Designing an antibody against a YjcQ family protein

The target was a YjcQ family protein from Eubacteriales, possibly a single domain of it.

Target sequence: MFKSTKEFDSAMKDILVQIRDGIAVNSLSSSIDEGDFNAALAECVDRRYLSGLSYQRTMDGKPHFSLTDVRVTYSGLTFIESH

Starting antibody Fv: VH: QVQLPESGPRLVKPSETLSLTCSVSGESISWIRRWWTWIRQHPGKGLEWIGNIAVGGEPNYSPSLKTRLTISIDTSKNQFYLRLNSATAADTAVYYCARFENKFPRKNGNLEALDVWGQGTTVTVSS VL: DIVMTQSPLSLPVTPGEPASISCRSSQSLLNRRGYNLLDWYLQKPGQSPQLLIYLASNRFSGVPDRFSGSGSGTYFTLKISRVEAEDVGVYYCMQSLQDTYTFGQGTKVEIK

Folding the sequences together gives this model.
């Protein structure tokens, strides 16, 4: 669980930078745990920093991601530049 | 817990297609950072990696089998599949499905390993 | 393809004594993040393989601490500090650095 908005923003930025740089979603890497990573990825979707990625939550509360052609949006690029 | 039972015909005639199903229970096959994997073991021999697939991705195939091999995924059935065309006696083996998981543990780096295995199913290719 | 070579291929052991298995790769298994993409698996008689060690040195959940992995680059070692009868089986290293993975030939560990 993230201890601050700064940690959460850092996790989101790390995701967006990797995707911008051509890393496939299934090949993303991170030093944070899976639950926190998935929360950051889902937030990137909710804030529309990514297109071509969606999710639904299963009964256990975990996000289930579906992808077509994942790209960092203009707002995602702006987030990278300001954080 | 996650389980990966394999199923399909145990006897395949030469030149026919070897077709197997792995049914994933205990988690969604659609979860990212899962590579759903096929591995085989010939009688009295070691393990041979066949290929894998992840949701939303193209499959990866062993170069020695690539021309005959199709691996596919059906998220609505929570299953993934192996098709090996033009079977020969050399394809006689125990076939395993397995999950290659890429996790993000904070302290020890990512888990990148075959952490769940099926029980295996024996396929014999014979006249 | 990356070739994985194990030594020895057969390892008779006496319970209570240490055992060591090596695995060599034809090229470095370090990824760009500095992790060695080398795993160790055990296949006990009549069973499916099971994960022992991932990323060269991390024990998987539930694996006894008598198992340890070490090495980097092209040379890796699995050690059992005190072999128990339940440790018999075939041990495999596997690389997952590239898109196509490869196993070593296996090392059969059996009681003398």
């Amino acid at each position: 669980m993230f201890k601050s908005t700064k940690e959460f923003d850092s996790a989101m930025k790390d995701i967006l930078v990797q995707i911008r740089d051509g890393i496939a979603v299934n090949s993303l890497s991170s030093s944070i745990d899976e639950g926190d990573f998935n929360a950051a990825l889902a937030e990137c979707v909710d804030r529309r920093y990514l297109s071509g990625l969606s999710y639904q939550r299963t009964m256990d509360g975990k996000p289930h991601f579906s992808l077509t052609d994942v790209r960092v949006t203009y707002s995602g690029l702006t987030f990278i530049e300001s954080h | 817990q996650v389980q990966l039972p394999e199923s399909g015909p145990r006897l395949v005639k030469p030149s026919e297609t070897l077709s197997l199903t792995c049914s994933v229970s205990g988690e969604s096959i659609s979860w990212i950072r899962r590579w759903w994997t096929w591995i085989r073991q010939h009688p009295g021999k070691g393990l041979e990696w066949i290929g894998n697939i992840a949701v939303g991705g193209e499959p990866n195939y062993s170069p020695s089998l690539k021309t005959r091999l199709t691996i596919s995924i059906d998220t609505s059935k929570n299953q993934f599949y192996l098709r090996l065309n033009s079977a020969t006696a050399a394809d006689t083996a125990v076939y395993y499905c397995a999950r290659f998981e890429n996790k993000f543990p904070r302290k020890n780096g990512n888990l990148e390993a075959l952490d769940v295995w099926g029980q295996g199913t024996t396929v014999t290719v014979s006249s | 393809d990356i070739v994985m070579t194990q030594s020895p291929l057969s390892l008779p052991v006496t319970p209570g004594e240490p055992a060591s298995i090596s695995c060599r790769s034809s090229q470095s298994l370090l990824n760009r993040r500095g992790y060695n993409l080398l795993d160790w698996y055990l296949q006990k008689p009549g069973q499916s393989p099971q994960l022992l060690i991932y990323l060269a040195s991390n024990r998987f959940s539930g694996v006894p601490d008598r198992f340890s992995g070490s090495g980097s680059g092209t040379y890796f070692t699995l050690k059992i500090s005190r072999v128990e009868a339940e440790d018999v089986g075939v041990y495999y290293c596997m690389q997952s650095l590239q898109d196509t993975y490869t196993f070593g030939q296996g090392t059969k560990v059996e009681i003398k």

The site combined helical residues (D14, Q18, D21, V25 to S27, E34, F37, N38, L41), a loop from L28 to D33, and the strand residues H64, F65 and L67. Antibody residues carry H: for the heavy chain or L: for the light chain, numbered sequentially along each, and target residues have no prefix. All structures and binding effects here were predicted by computer, not measured in a laboratory.

The first candidate, L:R32N, replaced a CDR-L1 arginine that had no stable contact with the target. It was predicted to be harmless, with essentially no change. The asparagine found no partner either, and the starting design remained the running best.

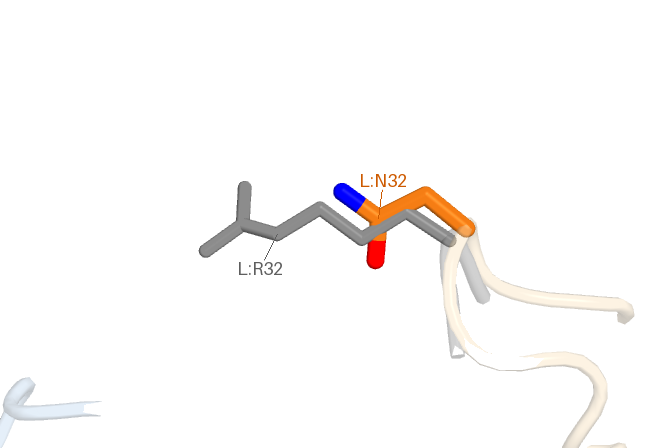
L:R32N, with no target residue near enough to draw; close-ups show old side chains in gray, new ones in orange and target residues in blue. Throughout, dashed lines are the polar contacts of just the one model drawn; the description keeps to bonds found in a majority of the models.

H:W31L exchanged a CDR-H1 tryptophan that only grazed P63. Computed binding went up sharply, and this became the running best. The leucine rested against H64, while N26 gained packing from H:R33 and hydrogen bonds to its backbone from H:W35 and H:N102. The smaller side chain may have let the loops settle closer around N26.

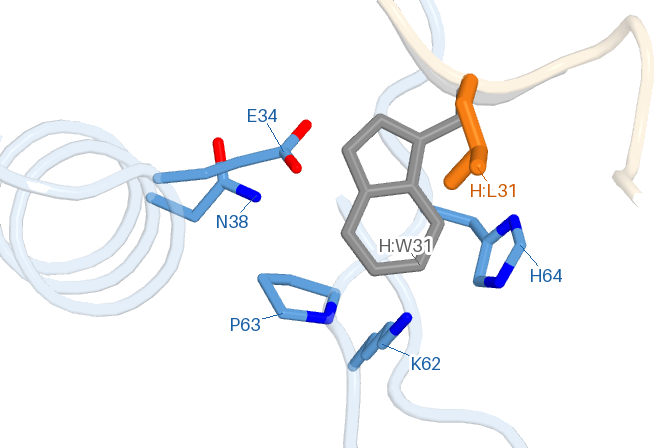
H:W31L with target residues K62, P63 and H64.

L:R33K altered a CDR-L1 arginine that formed a salt bridge with D14 and lay against Q18 and S29. It was predicted to diminish binding and was dropped. The lysine merely brushed S29. Since the positive charge was preserved, arginine's longer reach and broad guanidinium group were probably what suited D14 and Q18.

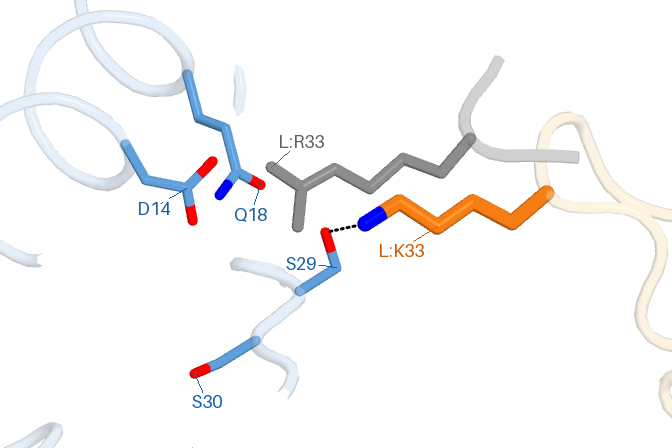
L:R33K with D14, Q18, S29 and S30.

H:E101R reversed the charge of a CDR-H3 glutamate that had no lasting contact in the running best, although it had sat near E34 in the starting design. The modelled interface improved, and the replacement was kept. The arginine formed a salt bridge with E34, which apparently outweighed the loss of a hydrogen bond from H:N110 to the L28 backbone.

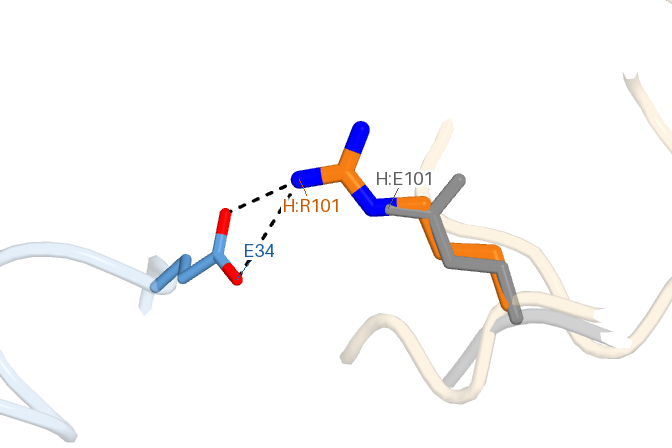
H:E101R with E34.

Next came H:S30D+H:W35H+H:F104I. In CDR-H1, the serine had hydrogen-bonded to H64, and the tryptophan had both covered N26 and bonded to its backbone; the CDR-H3 phenylalanine had lain against S29, S30 and F37. The combination was predicted to be advantageous and became the running best.

The aspartate kept the bond to H64, the histidine kept only the packing on N26, and the isoleucine made no stable contact. H:L31 loosened from H64 and H:I32 from V25, but H:N110 now nestled against S31 and hydrogen-bonded to its backbone. CDR-H3 may have found a better fit along the target loop, though no single replacement could be credited.

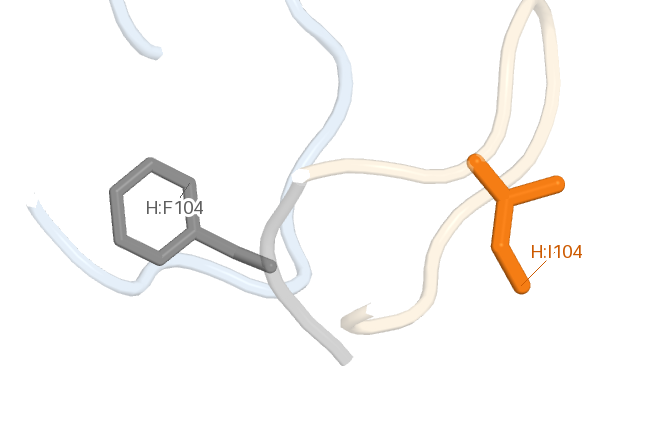
H:F104I, with no target residue near enough to draw.

In H:L31R+H:R34N+L:R33T, the leucine had been skimming H64, while the heavy and light arginines had formed salt bridges with E34 and D14 respectively, the latter also meeting Q18. The set was predicted to be severely damaging and was discarded. Neither neutral replacement held a contact, and H:R31 brought positive charge close to K62. L:R32 gained packing on Q18, but H:N110 lost its packing on S31. Lost attraction and added repulsion were a plausible explanation.

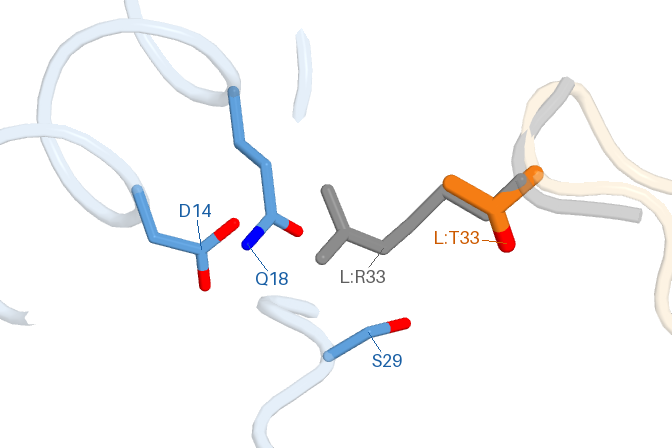
L:R33T with D14, Q18 and S29.

H:R33Y replaced a CDR-H1 arginine that hydrogen-bonded to N26 through its own backbone, bonded to the L28 backbone, and lay against N26 and F37. Computed binding fell steeply, and the arginine stayed. The complex could not be modelled with confidence, so the tyrosine's contacts were unknown. A rigid ring may have fitted poorly where a flexible chain had lain.

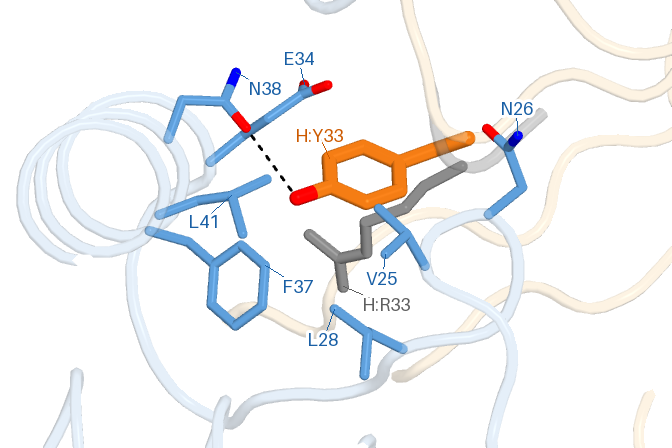
H:R33Y with surrounding residues including N26, L28 and F37.

H:D30N+H:G56F+H:N102S changed the aspartate bonded to H64, a CDR-H2 glycine just touching L67, and a CDR-H3 asparagine in faint contact with N26 to L28 and S30. The modelled interface deteriorated, leaving the running best in place. The phenylalanine packed against S66 and L67, and L:R33 gained a bond to S29. However, H:N30 only grazed H64, the serine's contacts stayed faint, and H:N110 let go of S31. The lost hydrogen bonds may have cost more than the ring added.

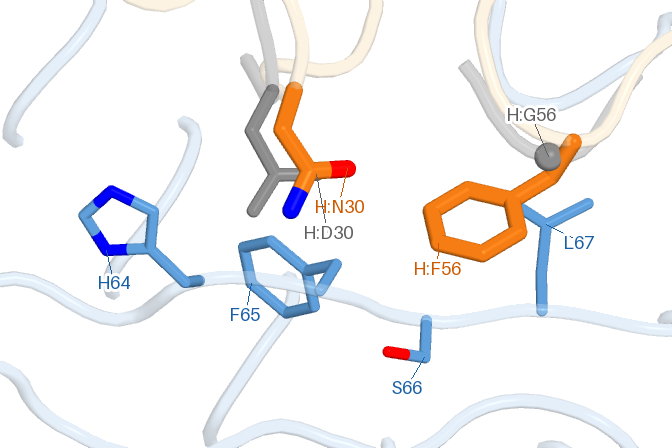
H:G56F and H:D30N with H64, F65, S66 and L67.

H:A54L enlarged a CDR-H2 alanine that sat against N26. It was predicted to be very harmful and was not kept. The leucine still met N26, but H:H35 traded its packing there for a bond to the N26 backbone, and H:N110 no longer packed on S31. The extra bulk probably crowded a space suited to a methyl group.

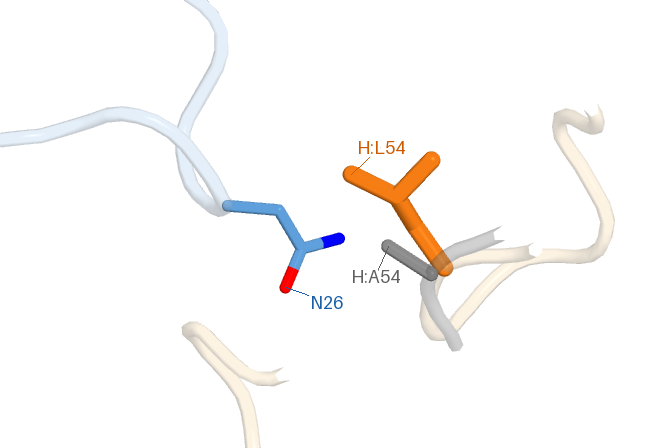
H:A54L with N26.

H:S28N+H:L31I+H:I32V lay entirely in CDR-H1, where the serine and leucine had skimmed H64 and the isoleucine had rested on F65. Computed binding went down heavily, and the set was rejected. The asparagine still skimmed H64, the new isoleucine grazed E34, and the valine met both V25 and F65. H:R33 gained packing on L28 as H:N110 lost it on S31. These modest shifts did not explain so large a drop.

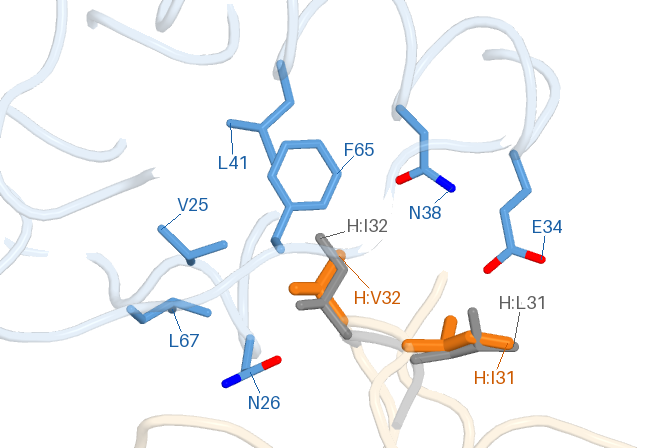
H:I32V and H:L31I with residues including V25, E34 and F65.

H:D30T+H:I32L+L:R33M replaced the partners of H64, of F65, and of D14 and Q18, in that order. It was predicted to diminish binding greatly and went no further. The threonine and leucine preserved their predecessors' contacts, whereas the methionine lay against S29 instead. H:N110 also left S31, despite new packing elsewhere on L28 and E34. The missing D14 salt bridge was a likely contributor, in line with the lysine result.

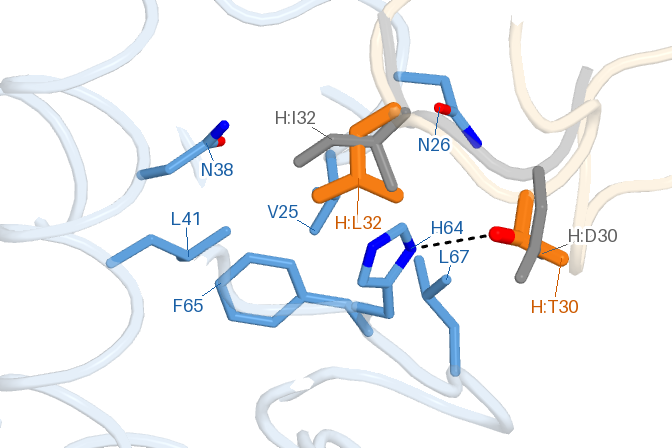
H:I32L and H:D30T with residues including V25, H64 and F65.

H:L31W+H:H35W+H:R101G restored both original tryptophans and removed an arginine. The outgoing residues had brushed H64, packed on N26 and paired with E34, respectively. The modelled interface deteriorated, so the running best stood. H:W31 lay against K62 and H64, H:W35 packed on N26 and regained its bond to the backbone, and new hydrogen bonds formed to H64, S29 and S30. Yet the glycine offered E34 nothing, and H:N110 lost S31. Added contacts apparently could not make up for these losses.

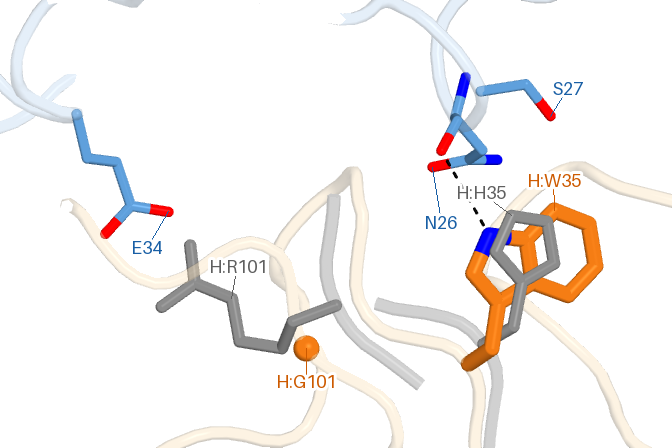
H:H35W and H:R101G with N26, S27 and E34.

H:D30Q+H:R33Q+H:N102S altered the aspartate bonded to H64, the arginine engaging N26, L28 and F37, and the asparagine lightly touching N26 and its neighbors. The combination was predicted to be highly damaging and was set aside. H:Q33 reproduced the arginine's contacts, but H:Q30 only grazed H64, the serine only grazed N26, and H:N110 released S31. Losing positive charge near an acidic surface may also have mattered, though this was not isolated.

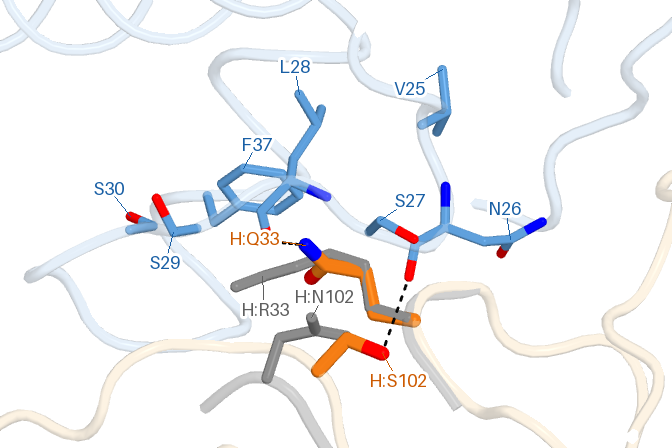
H:R33Q and H:N102S with residues including N26, L28 and F37.

H:S28N+H:K107R+L:Y35F involved a serine skimming H64, a CDR-H3 lysine without a stable partner, and a CDR-L1 tyrosine brushing S29. Computed binding went down, and the candidate was dropped. The asparagine still skimmed H64, and the other two made no lasting contact. L:R33 gained a bond to S29 while H:N110 lost S31. The replaced residues' own contacts offered little explanation.

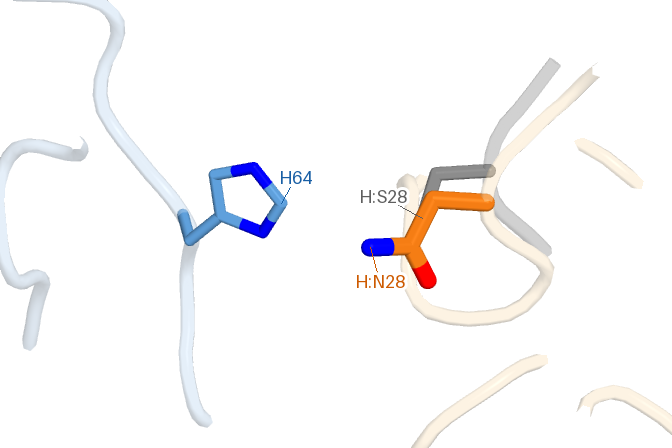
H:S28N with H64.

H:G56P replaced the CDR-H2 glycine at the edge of L67. It was predicted to be strongly harmful and was rejected. The proline packed against L67, but neighboring H:V55 lost its backbone hydrogen bond to N26, and H:N110 slid from S31 toward S29 and S30. Proline's constrained backbone probably distorted the loop.

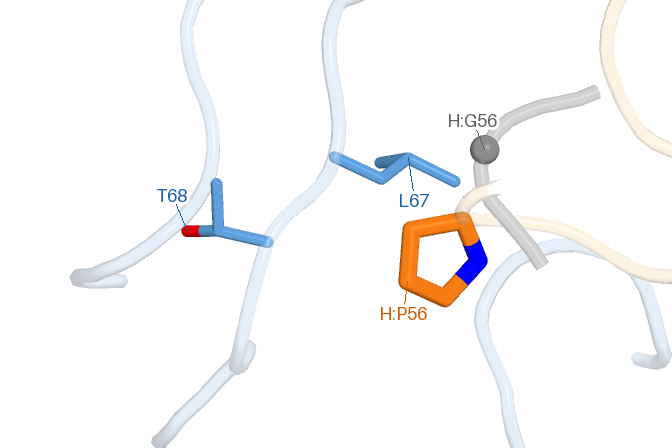
H:G56P with L67 and T68.

The overall best design carried H:S30D+H:W31L+H:W35H+H:E101R+H:F104I. It had a confidently modelled interface and was predicted to bind far better than the starting antibody.

Final antibody Fv: VH: QVQLPESGPRLVKPSETLSLTCSVSGESIDLIRRHWTWIRQHPGKGLEWIGNIAVGGEPNYSPSLKTRLTISIDTSKNQFYLRLNSATAADTAVYYCARFRNKIPRKNGNLEALDVWGQGTTVTVSS VL: DIVMTQSPLSLPVTPGEPASISCRSSQSLLNRRGYNLLDWYLQKPGQSPQLLIYLASNRFSGVPDRFSGSGSGTYFTLKISRVEAEDVGVYYCMQSLQDTYTFGQGTKVEIK

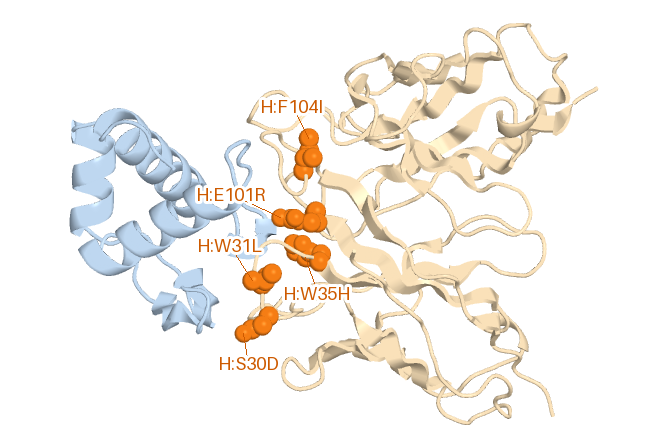
The final complex, with the target in pale blue, the antibody in pale orange and side chains differing from the start as orange spheres.

The predictions favored a close fit around N26, built from H:R33, H:H35, a small H:A54 and the backbone of H:V55, with flexible glycine next door at H:56. They favored arginines facing the acidic residues: H:R34 and H:R101 for E34, and L:R33 for D14, where even lysine fell short. Along the strand, the best design had a short hydrogen-bonding side chain at H:30 for H64, an aliphatic one at H:32 for F65, and leucine rather than tryptophan at H:31.

CDR-H3 followed the target loop from S29 to D33 through H:K103, H:N108, H:G109 and H:N110. The hold of H:N110 on S31 weakened in every later candidate that could be confidently modelled, although its own importance was never tested directly.

The predictions argued against bulk at H:54, proline at H:56, tyrosine at H:33 and giving up the salt bridges, and less certainly against positive charge near K62. Extra packing was not favored when it came at the expense of these polar contacts.